The target is a Colicin D immunity protein domain-containing protein from Mycobacteriales.

Target sequence: MMADGRADVSRMLAVYEPLLRAFVSGELSADNFEAAYLAKFKQDRSQVPGPEFEVLDGLFADVDDYVADAVLRERAGGLDAEQLRDRARAAYTRLYESRPGPGRV

Starting nanobody binder, numbered sequentially along the chain: QVQLQESGGGLVQAGDSLRLSCAASGRTRSTHVMGWFRQAPGKEREFVAGIHKYPGFTHYADFVKGRFTISRDNVKNTVYLQMNSLKPEDTAVYYCAAFKTISRMRSGGNEGYWGQGTQVTVSS

A model of the two together, with the target as the first chain:
């Protein structure tokens, strides 16, 4: 029944790579990343179960914990932009840089 | 704050079916993964099944795969556990749980939200 599980995983990962890279590199603000990631994750039809999806799902939960307003964050908790970028960088490294690579300079 | 309310437990005979429900209320952002654990007397609480809010992927402990089915109604924020072909070994208190991620749920850590439990008793 499963035709090619690794090809499906590769297609899923390719869908997310440009968005994560743009945020990790600083090209996107946290607010823009939040909006784009939430929309993509909820609408994505390429998702397949497995350890890679679990990383993307964990990042989805982190994005949902992001609170841009410092006053609200002080009262209710949540991630700031730098913390969210750190979470995205960890996800990017795990999904796309399984060996030491140039993305960590 | 999330509150979880289980229902549907009871006394049944081996081979019977039973459906558990768990309704979540409060901050539904904390229910990205919901699922079930069980604890038999004198044993540690163990994972049974989990389901993601998006896209609804499921996870099962090896011992229940094929007999139990987890499902989720995101409108009602309710998860269900359909338990078929019940065995006396399935006798336990069943707990609904909600976690941020499936990895945290598998760890069974204190960072999740837990229901009060519902008793399932399977007589031979």
């Amino acid at each position: 029944m499963m035709a090619d599980g690794r090809a499906d995983v590769s297609r899923m990962l390719a869908v997310y790579e440009p968005l994560l890279r743009a945020f990790v590199s600083g090209e996107l603000s946290a607010d823009n990343f939040e909006a784009a990631y939430l929309a993509k994750f909820k609408q994505d039809r390429s998702q397949v179960p497995g350890p890679e999806f679990e990383v993307l799902d964990g990042l989805f939960a982190d994005v949902d914990d992001y609170v841009a307003d410092a006053v609200l964050r002080e009262r209710a908790g949540g991630l700031d932009a730098e913390q969210l970028r750190d979470r995205a960088r960890a996800a990017y490294t795990r999904l796309y840089e399984s060996r030491p690579g140039p993305g960590r300079v | 704050q999330v509150q979880l309310q289980e229902s549907g437990g009871g006394l049944v005979q081996a081979g019977d079916s039973l459906r558990l429900s768990c309704a979540a209320s409060g901050r539904t952002r904390s229910t990205h993964v919901m699922g079930w654990f069980r604890q038999a007397p004198g044993k540690e609480r163990e994972f049974v099944a989990g389901i993601h809010k998006y896209p609804g992927f499921t996870h099962y402990a090896d011992f229940v795969k094929g007999r139990f089915t987890i499902s989720r109604d995101n409108v009602k924020n309710t998860v269900y556990l359909q338990m078929n072909s019940l065995k006396p070994e399935d006798t336990a208190v069943y707990y609904c749980a909600a976690f941020k991620t499936i990895s945290r749920m598998r760890s069974g850590g204190n960072e999740g939200y837990w229901g009060q439990g519902t008793q399932v008793t399977v007589s031979s």

All structures and changes in binding described here are computational predictions rather than experimental observations.

The first candidate carries R29K/H32I, both in the binder's CDR1, and its predicted affinity falls far below that of the starting design. K29 forms a salt bridge with target D64, against which R29 only rests. I32 keeps the histidine's contacts with target F60 and A61 but loses both its packing and its hydrogen bond with D64. The missing hydrogen bond is a plausible cause, although the pair does not separate the two effects. Neither substitution is kept.

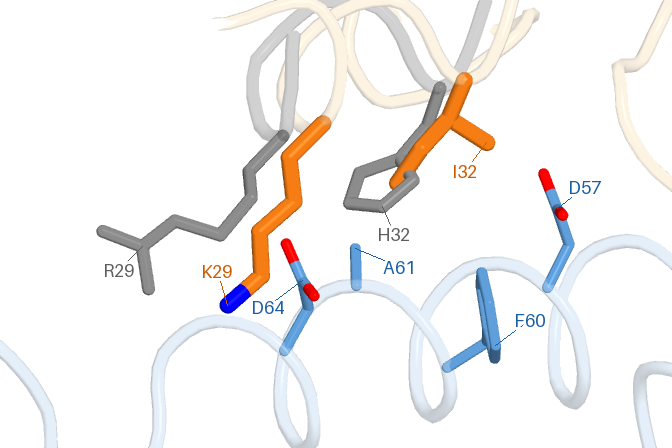
R29K/H32I near target F60, A61 and D64, with old side chains in gray, new ones in orange and target residues in blue. These views use one predicted model apiece and draw its polar contacts as dashes; the text follows the consensus of the predictions, so the two can differ.

With F57R in CDR2, the next candidate scores far below the starting design. Binder F57 lies against target Q47, V48 and P49, in a loop, and F53, in a helix. With arginine there, the model cannot place the binder reliably, perhaps because a flexible, charged side chain suits this largely nonpolar patch poorly.

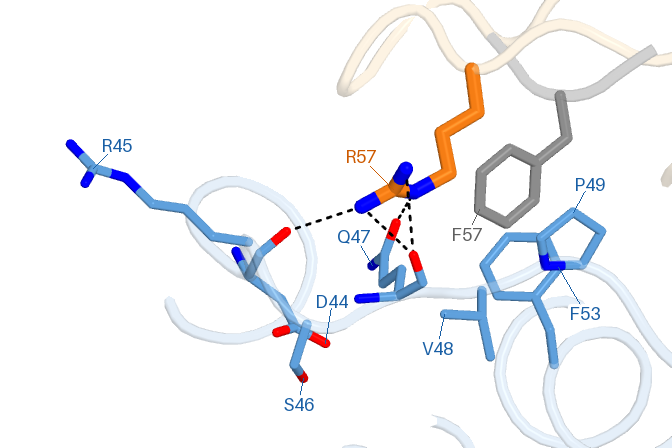
F57R beside target Q47, V48, P49 and F53.

P55Y/K100R lowers predicted affinity sharply. In the starting design, P55 of CDR2 touches target Q47 and F53, while K100 of CDR3 contacts target A61 and forms salt bridges with D62 and D65. The candidate has no dependable binding arrangement to inspect. Tyrosine is the more drastic change in shape and may crowd the interface, but its effect is not isolated.

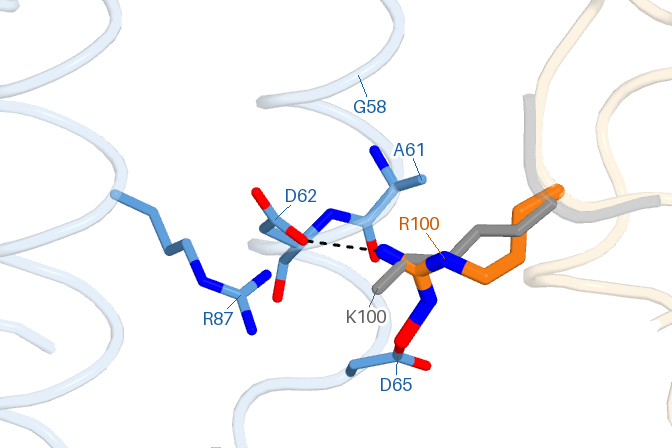
K100R near target A61, D62, D65 and R87.

F57V gives a candidate that scores below the starting design. Valine still reaches target Q47, P49 and F53, but not V48. Nearby, binder Y54 loses contact with target F41 and F60, and binder P55 with target F53. The backbone of binder I102 gains a hydrogen bond to target D57, which apparently does not offset the looser CDR2 packing.

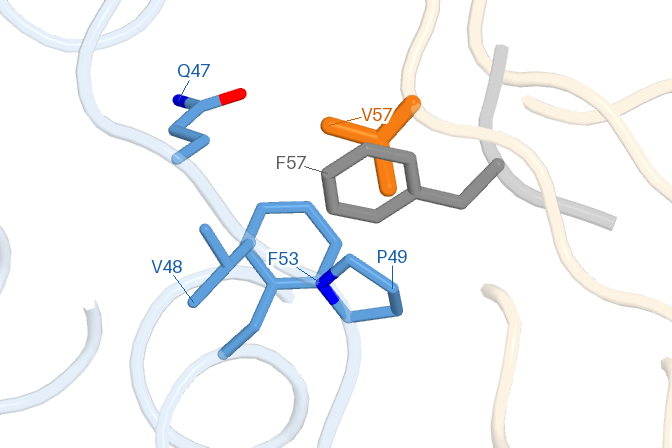
F57V against target Q47, V48, P49 and F53.

R29K alone leaves predicted affinity essentially unchanged and is not adopted. Lysine rests against target D64 much as arginine does, and preserves the positive charge. This points to H32I as the likely source of the first candidate's decline.

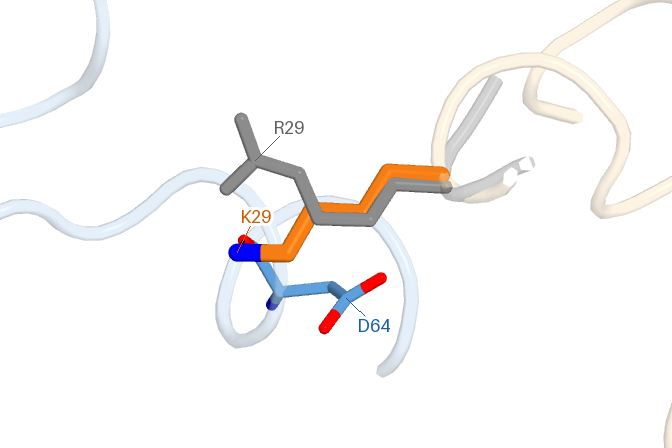
R29K next to target D64.

The candidate H32K/P55L/I102R/R106H, which alters all three CDRs, scores far below the starting design. It replaces the histidine bonded to target D64, the proline beside target Q47 and F53, the isoleucine against target E54, and an arginine with no lasting target contact. The resulting complex is too uncertain to interpret, and no single substitution can be blamed.

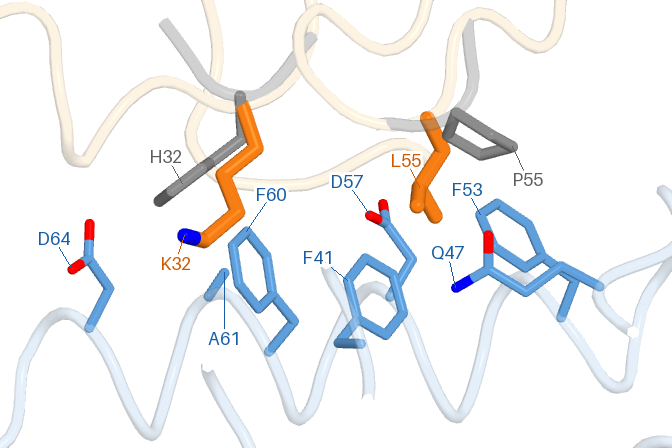
H32K and P55L, with the candidate superimposed on the earlier design's pose, near target Q47, F53, F60, A61 and D64.

Predicted affinity falls with K100D. The lysine's salt bridges to target D62 and D65 disappear, and the short aspartate only grazes target D57 and A61. Binder R29 picks up a salt bridge to D65, yet the loss stands. Although the lysine lies near the like-charged target R87, the surrounding acids appear to matter more, favoring a positive side chain.

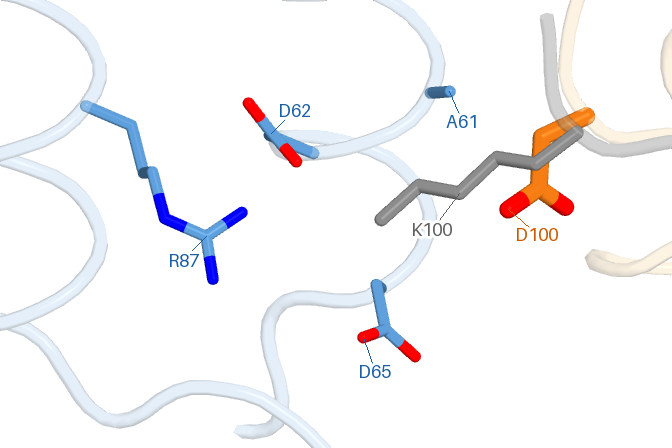
K100D among target A61, D62, D65 and R87.

H52Y in CDR2 brings a large drop in predicted affinity. Binder H52 sits against target F53 and hydrogen-bonds to target D57, whereas the tyrosine candidate has no well-defined docking position. The longer ring probably cannot fit the same space while presenting its polar group to the aspartate.

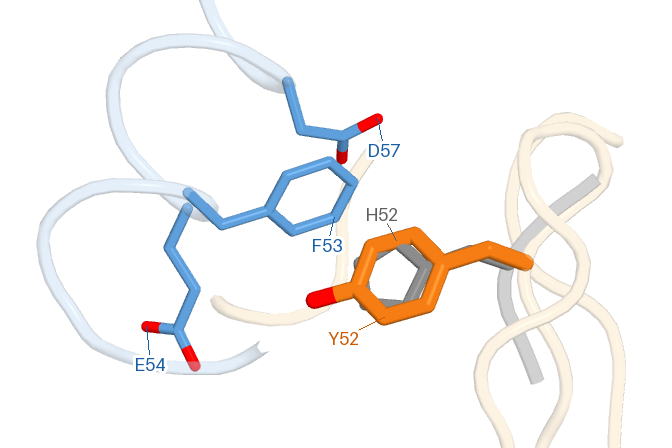
H52Y near target F53, E54 and D57.

With P55A, predicted affinity rises, and this candidate replaces the starting design as the best design so far. Alanine keeps the contact with target F53 and gives up that with Q47. Elsewhere, binder H52 reaches target F41, binder R29 forms a salt bridge with target D65, and the binder I102 backbone hydrogen-bonds to target D57, while binder H32 and K100 lose their packing against target A61. A small residue without proline's backbone constraint may let CDR2 settle more closely, consistent with the poor showing of the candidates containing tyrosine or leucine here.

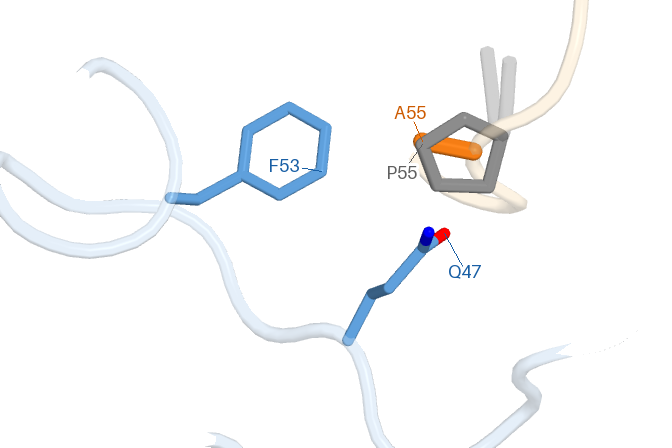
P55A beside target Q47 and F53.

Adding H59F in CDR2 produces a candidate that scores above the best design so far, and it is carried forward. Histidine and phenylalanine both merely brush target P49, so the contacts do not explain the gain. A less polar side chain may simply be more comfortable beside that proline.

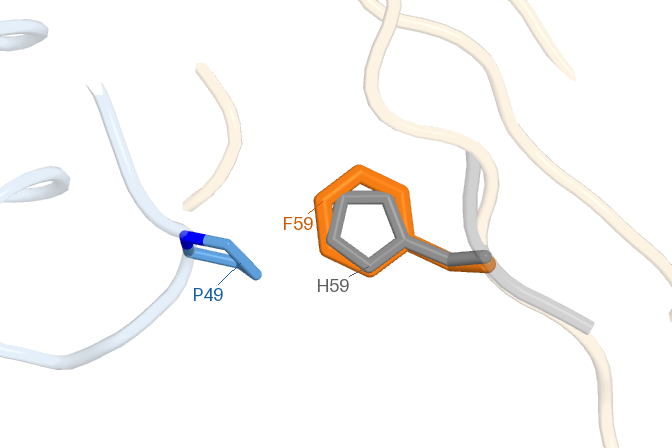
H59F near target P49.

R29S/Y54F/F57V/K100R raises predicted affinity again and becomes the best design so far. S29 gives up the salt bridge to target D65 and scarcely reaches D64. F54 retains target K42 and F60 but loses F41, and V57 retains target Q47, P49 and F53 but loses V48. R100 keeps the lysine's salt bridge to D65 and adds both packing against target A61 and a hydrogen bond to its backbone, as arginine's broad guanidinium group allows. Binder H32 also regains A61, and binder I102 replaces T101 in packing against target D57.

No single substitution can be credited. F57V is unfavorable alone in the starting design, so its cost is either outweighed here or dependent on its neighbors. Arginine is evidently tolerated at position 100, which casts further suspicion on P55Y in the earlier pair.

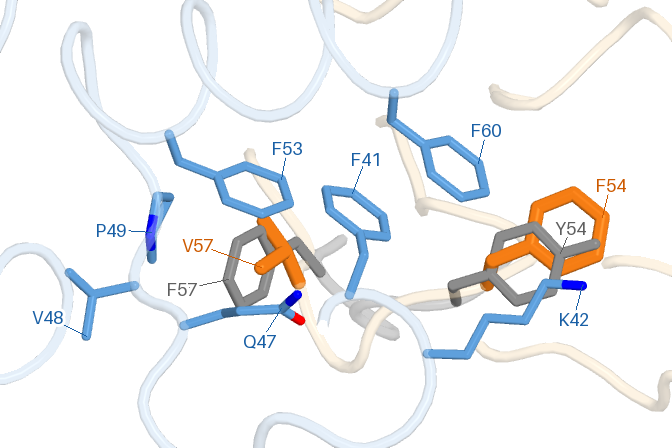
Y54F and F57V near target F41, K42, Q47, V48, P49, F53 and F60.

The CDR3 pair R104S/R106L scores far below the best design so far. Binder R106, which by now forms a salt bridge with target E54, becomes a leucine that hardly touches it. Neither arginine nor serine at position 104 makes a persistent target contact. Binder V57 also loses target Q47, and binder I102 loses E54. Removing positive charge near an acidic surface, or disturbing the shape of CDR3, could each contribute.

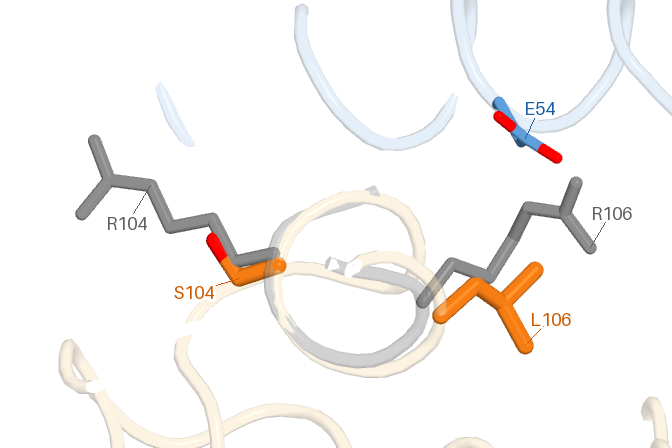
R104S/R106L with target E54.

G56S/I102F makes no appreciable difference to predicted affinity and is not kept. In CDR2, S56 makes a backbone hydrogen bond to target Q47, with which the glycine has only marginal contact, and binder F59 comes to rest on target P49. In CDR3, F102 keeps the contact with target F53 and the backbone hydrogen bond to target D57, but loses the isoleucine's packing against E54 and D57.

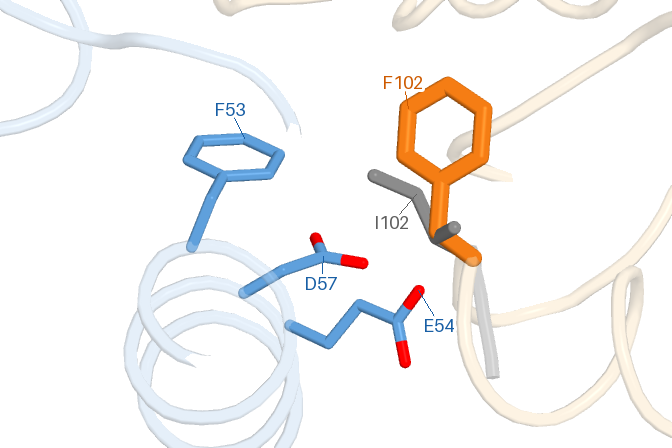
I102F near target F53, E54 and D57.

I102F on its own also scores level with the best design so far, which therefore keeps its isoleucine. The same contacts at position 102 are retained and lost. Either hydrophobic side chain seems adequate against target F53, and the backbone hydrogen bond survives the exchange. By comparison with the preceding candidate, G56S appears to add little.

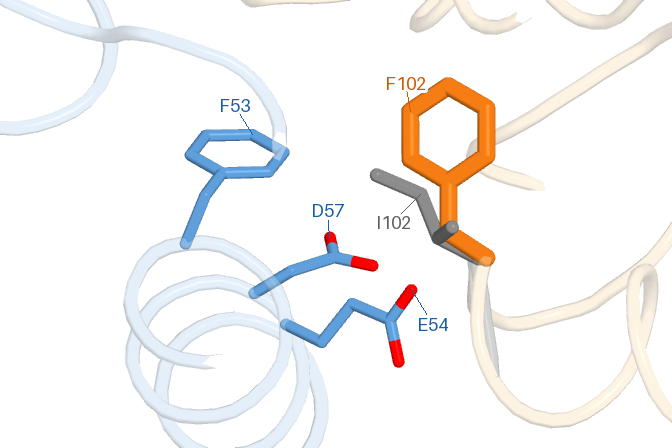
The single substitution I102F beside target F53, E54 and D57.

Predicted affinity rises with F59I/R106L, and both substitutions are carried forward. I59 settles against target P49, which F59 does not consistently reach. L106 again forfeits the salt bridge to target E54, and binder I102 loses its packing against target D57. The new nonpolar contact is a plausible source of the gain, though it is not isolated. The salt bridge is dispensable in this setting, suggesting that the decline with R104S/R106L involves R104S, alone or in combination.

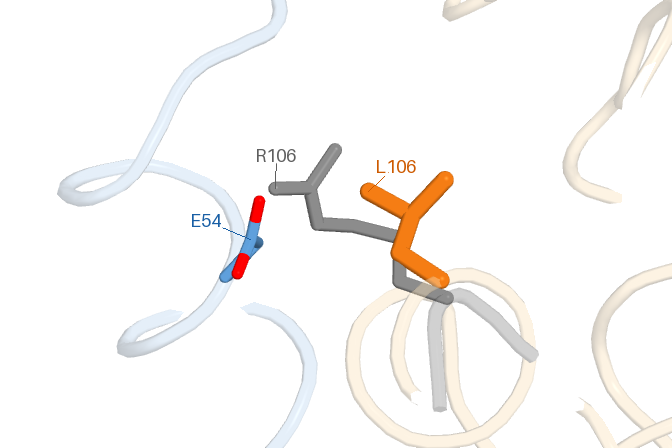
R106L next to target E54.

S30D/I59S scores below the best design so far. Position 30 in CDR1 has no stable target contact as either serine or aspartate. The small, polar S59 loses the isoleucine's contact with target P49, and binder I102 moves off target E54. The result fits a preference for a hydrophobic residue at position 59, although the added negative charge may also count against this acidic target.

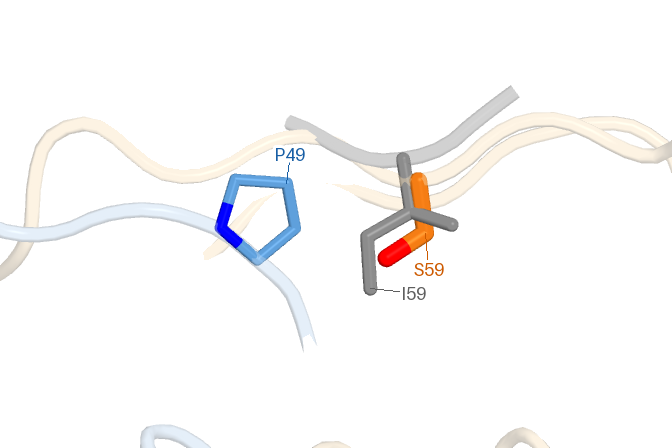
I59S near target P49.

V57H causes a steep fall in predicted affinity. Histidine touches target Q47, V48 and P49 but loses F53. Other CDR2 contacts go with it: binder H52 leaves target F60, binder A55 leaves target F41, and the binder G56 backbone loses the hydrogen bond to target Q47 that it makes in the best design so far. As with arginine, a polar side chain seems ill-suited to the space between the target loop and F53.

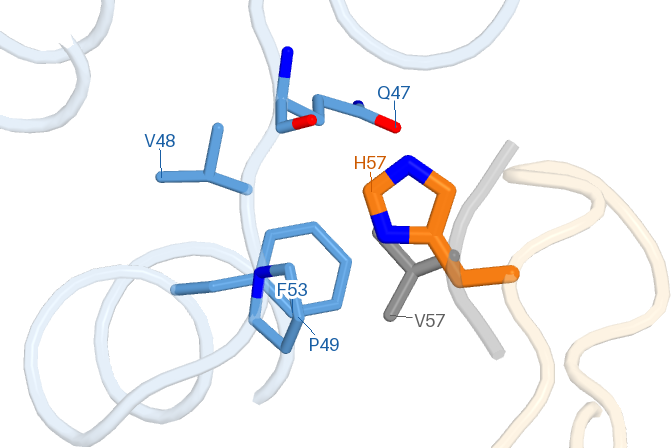
V57H beside target Q47, V48, P49 and F53.

With S30V, predicted affinity holds steady, and serine is retained. Neither side chain engages the target in a sustained way, so the added hydrophobic surface presumably has nothing to rest against.

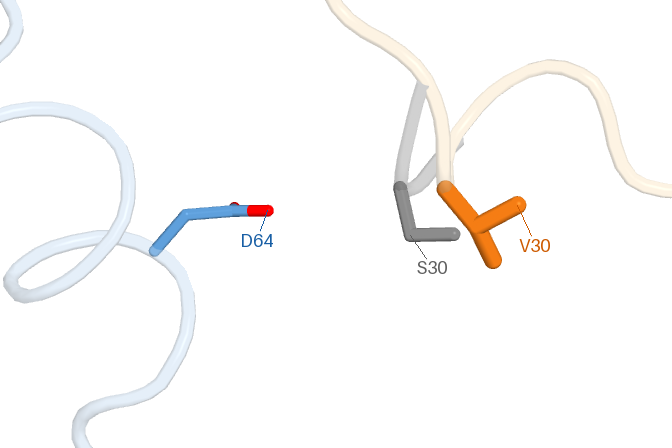
S30V in the vicinity of target D64.

The candidate V57I/I102F scores below the best design so far. I57 adds target V48 to the valine's contacts, but the binder G56 backbone loses its hydrogen bond to target Q47. F102 keeps target F53 and its backbone bond to D57 while losing E54. Since I102F is neutral in an earlier background, V57I is the likelier cause, perhaps because its extra bulk displaces the neighboring backbone.

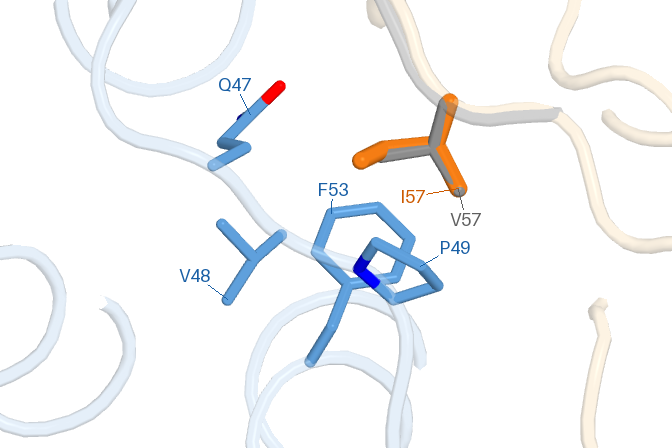
V57I against target Q47, V48, P49 and F53.

The best design overall is the one obtained with F59I/R106L. It differs from the starting design by R29S/Y54F/P55A/F57V/H59I/K100R/R106L, and has a much higher predicted affinity and a confidently modelled interface.

Final sequence: QVQLQESGGGLVQAGDSLRLSCAASGRTSSTHVMGWFRQAPGKEREFVAGIHKFAGVTIYADFVKGRFTISRDNVKNTVYLQMNSLKPEDTAVYYCAAFRTISRMLSGGNEGYWGQGTQVTVSS

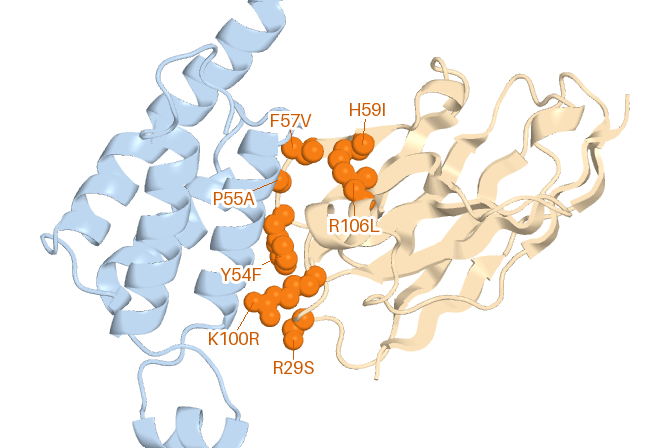
The whole final complex, with the target in pale blue, the binder in pale orange and side chains that differ from the start as orange spheres.

The predictions favor a binder that covers the target's nonpolar patch with well-fitted side chains and supplies polar partners to the adjacent aspartates. Binder H32 and H52 do both, lying against target aromatic residues while hydrogen-bonding to target D64 and D57, respectively, and every candidate that replaces either scores far lower. Position 100 favors a positive side chain, with arginine reaching target D65 and the A61 backbone. Position 102 accepts isoleucine or phenylalanine against target F53, while its backbone bonds to target D57.

In CDR2, the favored arrangement has an aromatic residue at 54 against target K42 and F60, a small alanine at 55 against target F41 and F53, and a hydrophobic residue at 59 beside target P49. Position 57 needs a nonpolar side chain spanning the target loop and F53, with a preferred size that seems to depend on its neighbors. In the final design, valine fills it while the binder G56 backbone bonds to target Q47.

The predictions argue against arginine or histidine at binder position 57, tyrosine at 52 and an acid at 100. Less directly, they disfavor bulky residues at 55, serine at 59 and replacement of R104. Positions 29 and 30 appear more permissive, and a salt bridge from position 29 or 106 is not required for higher predicted affinity.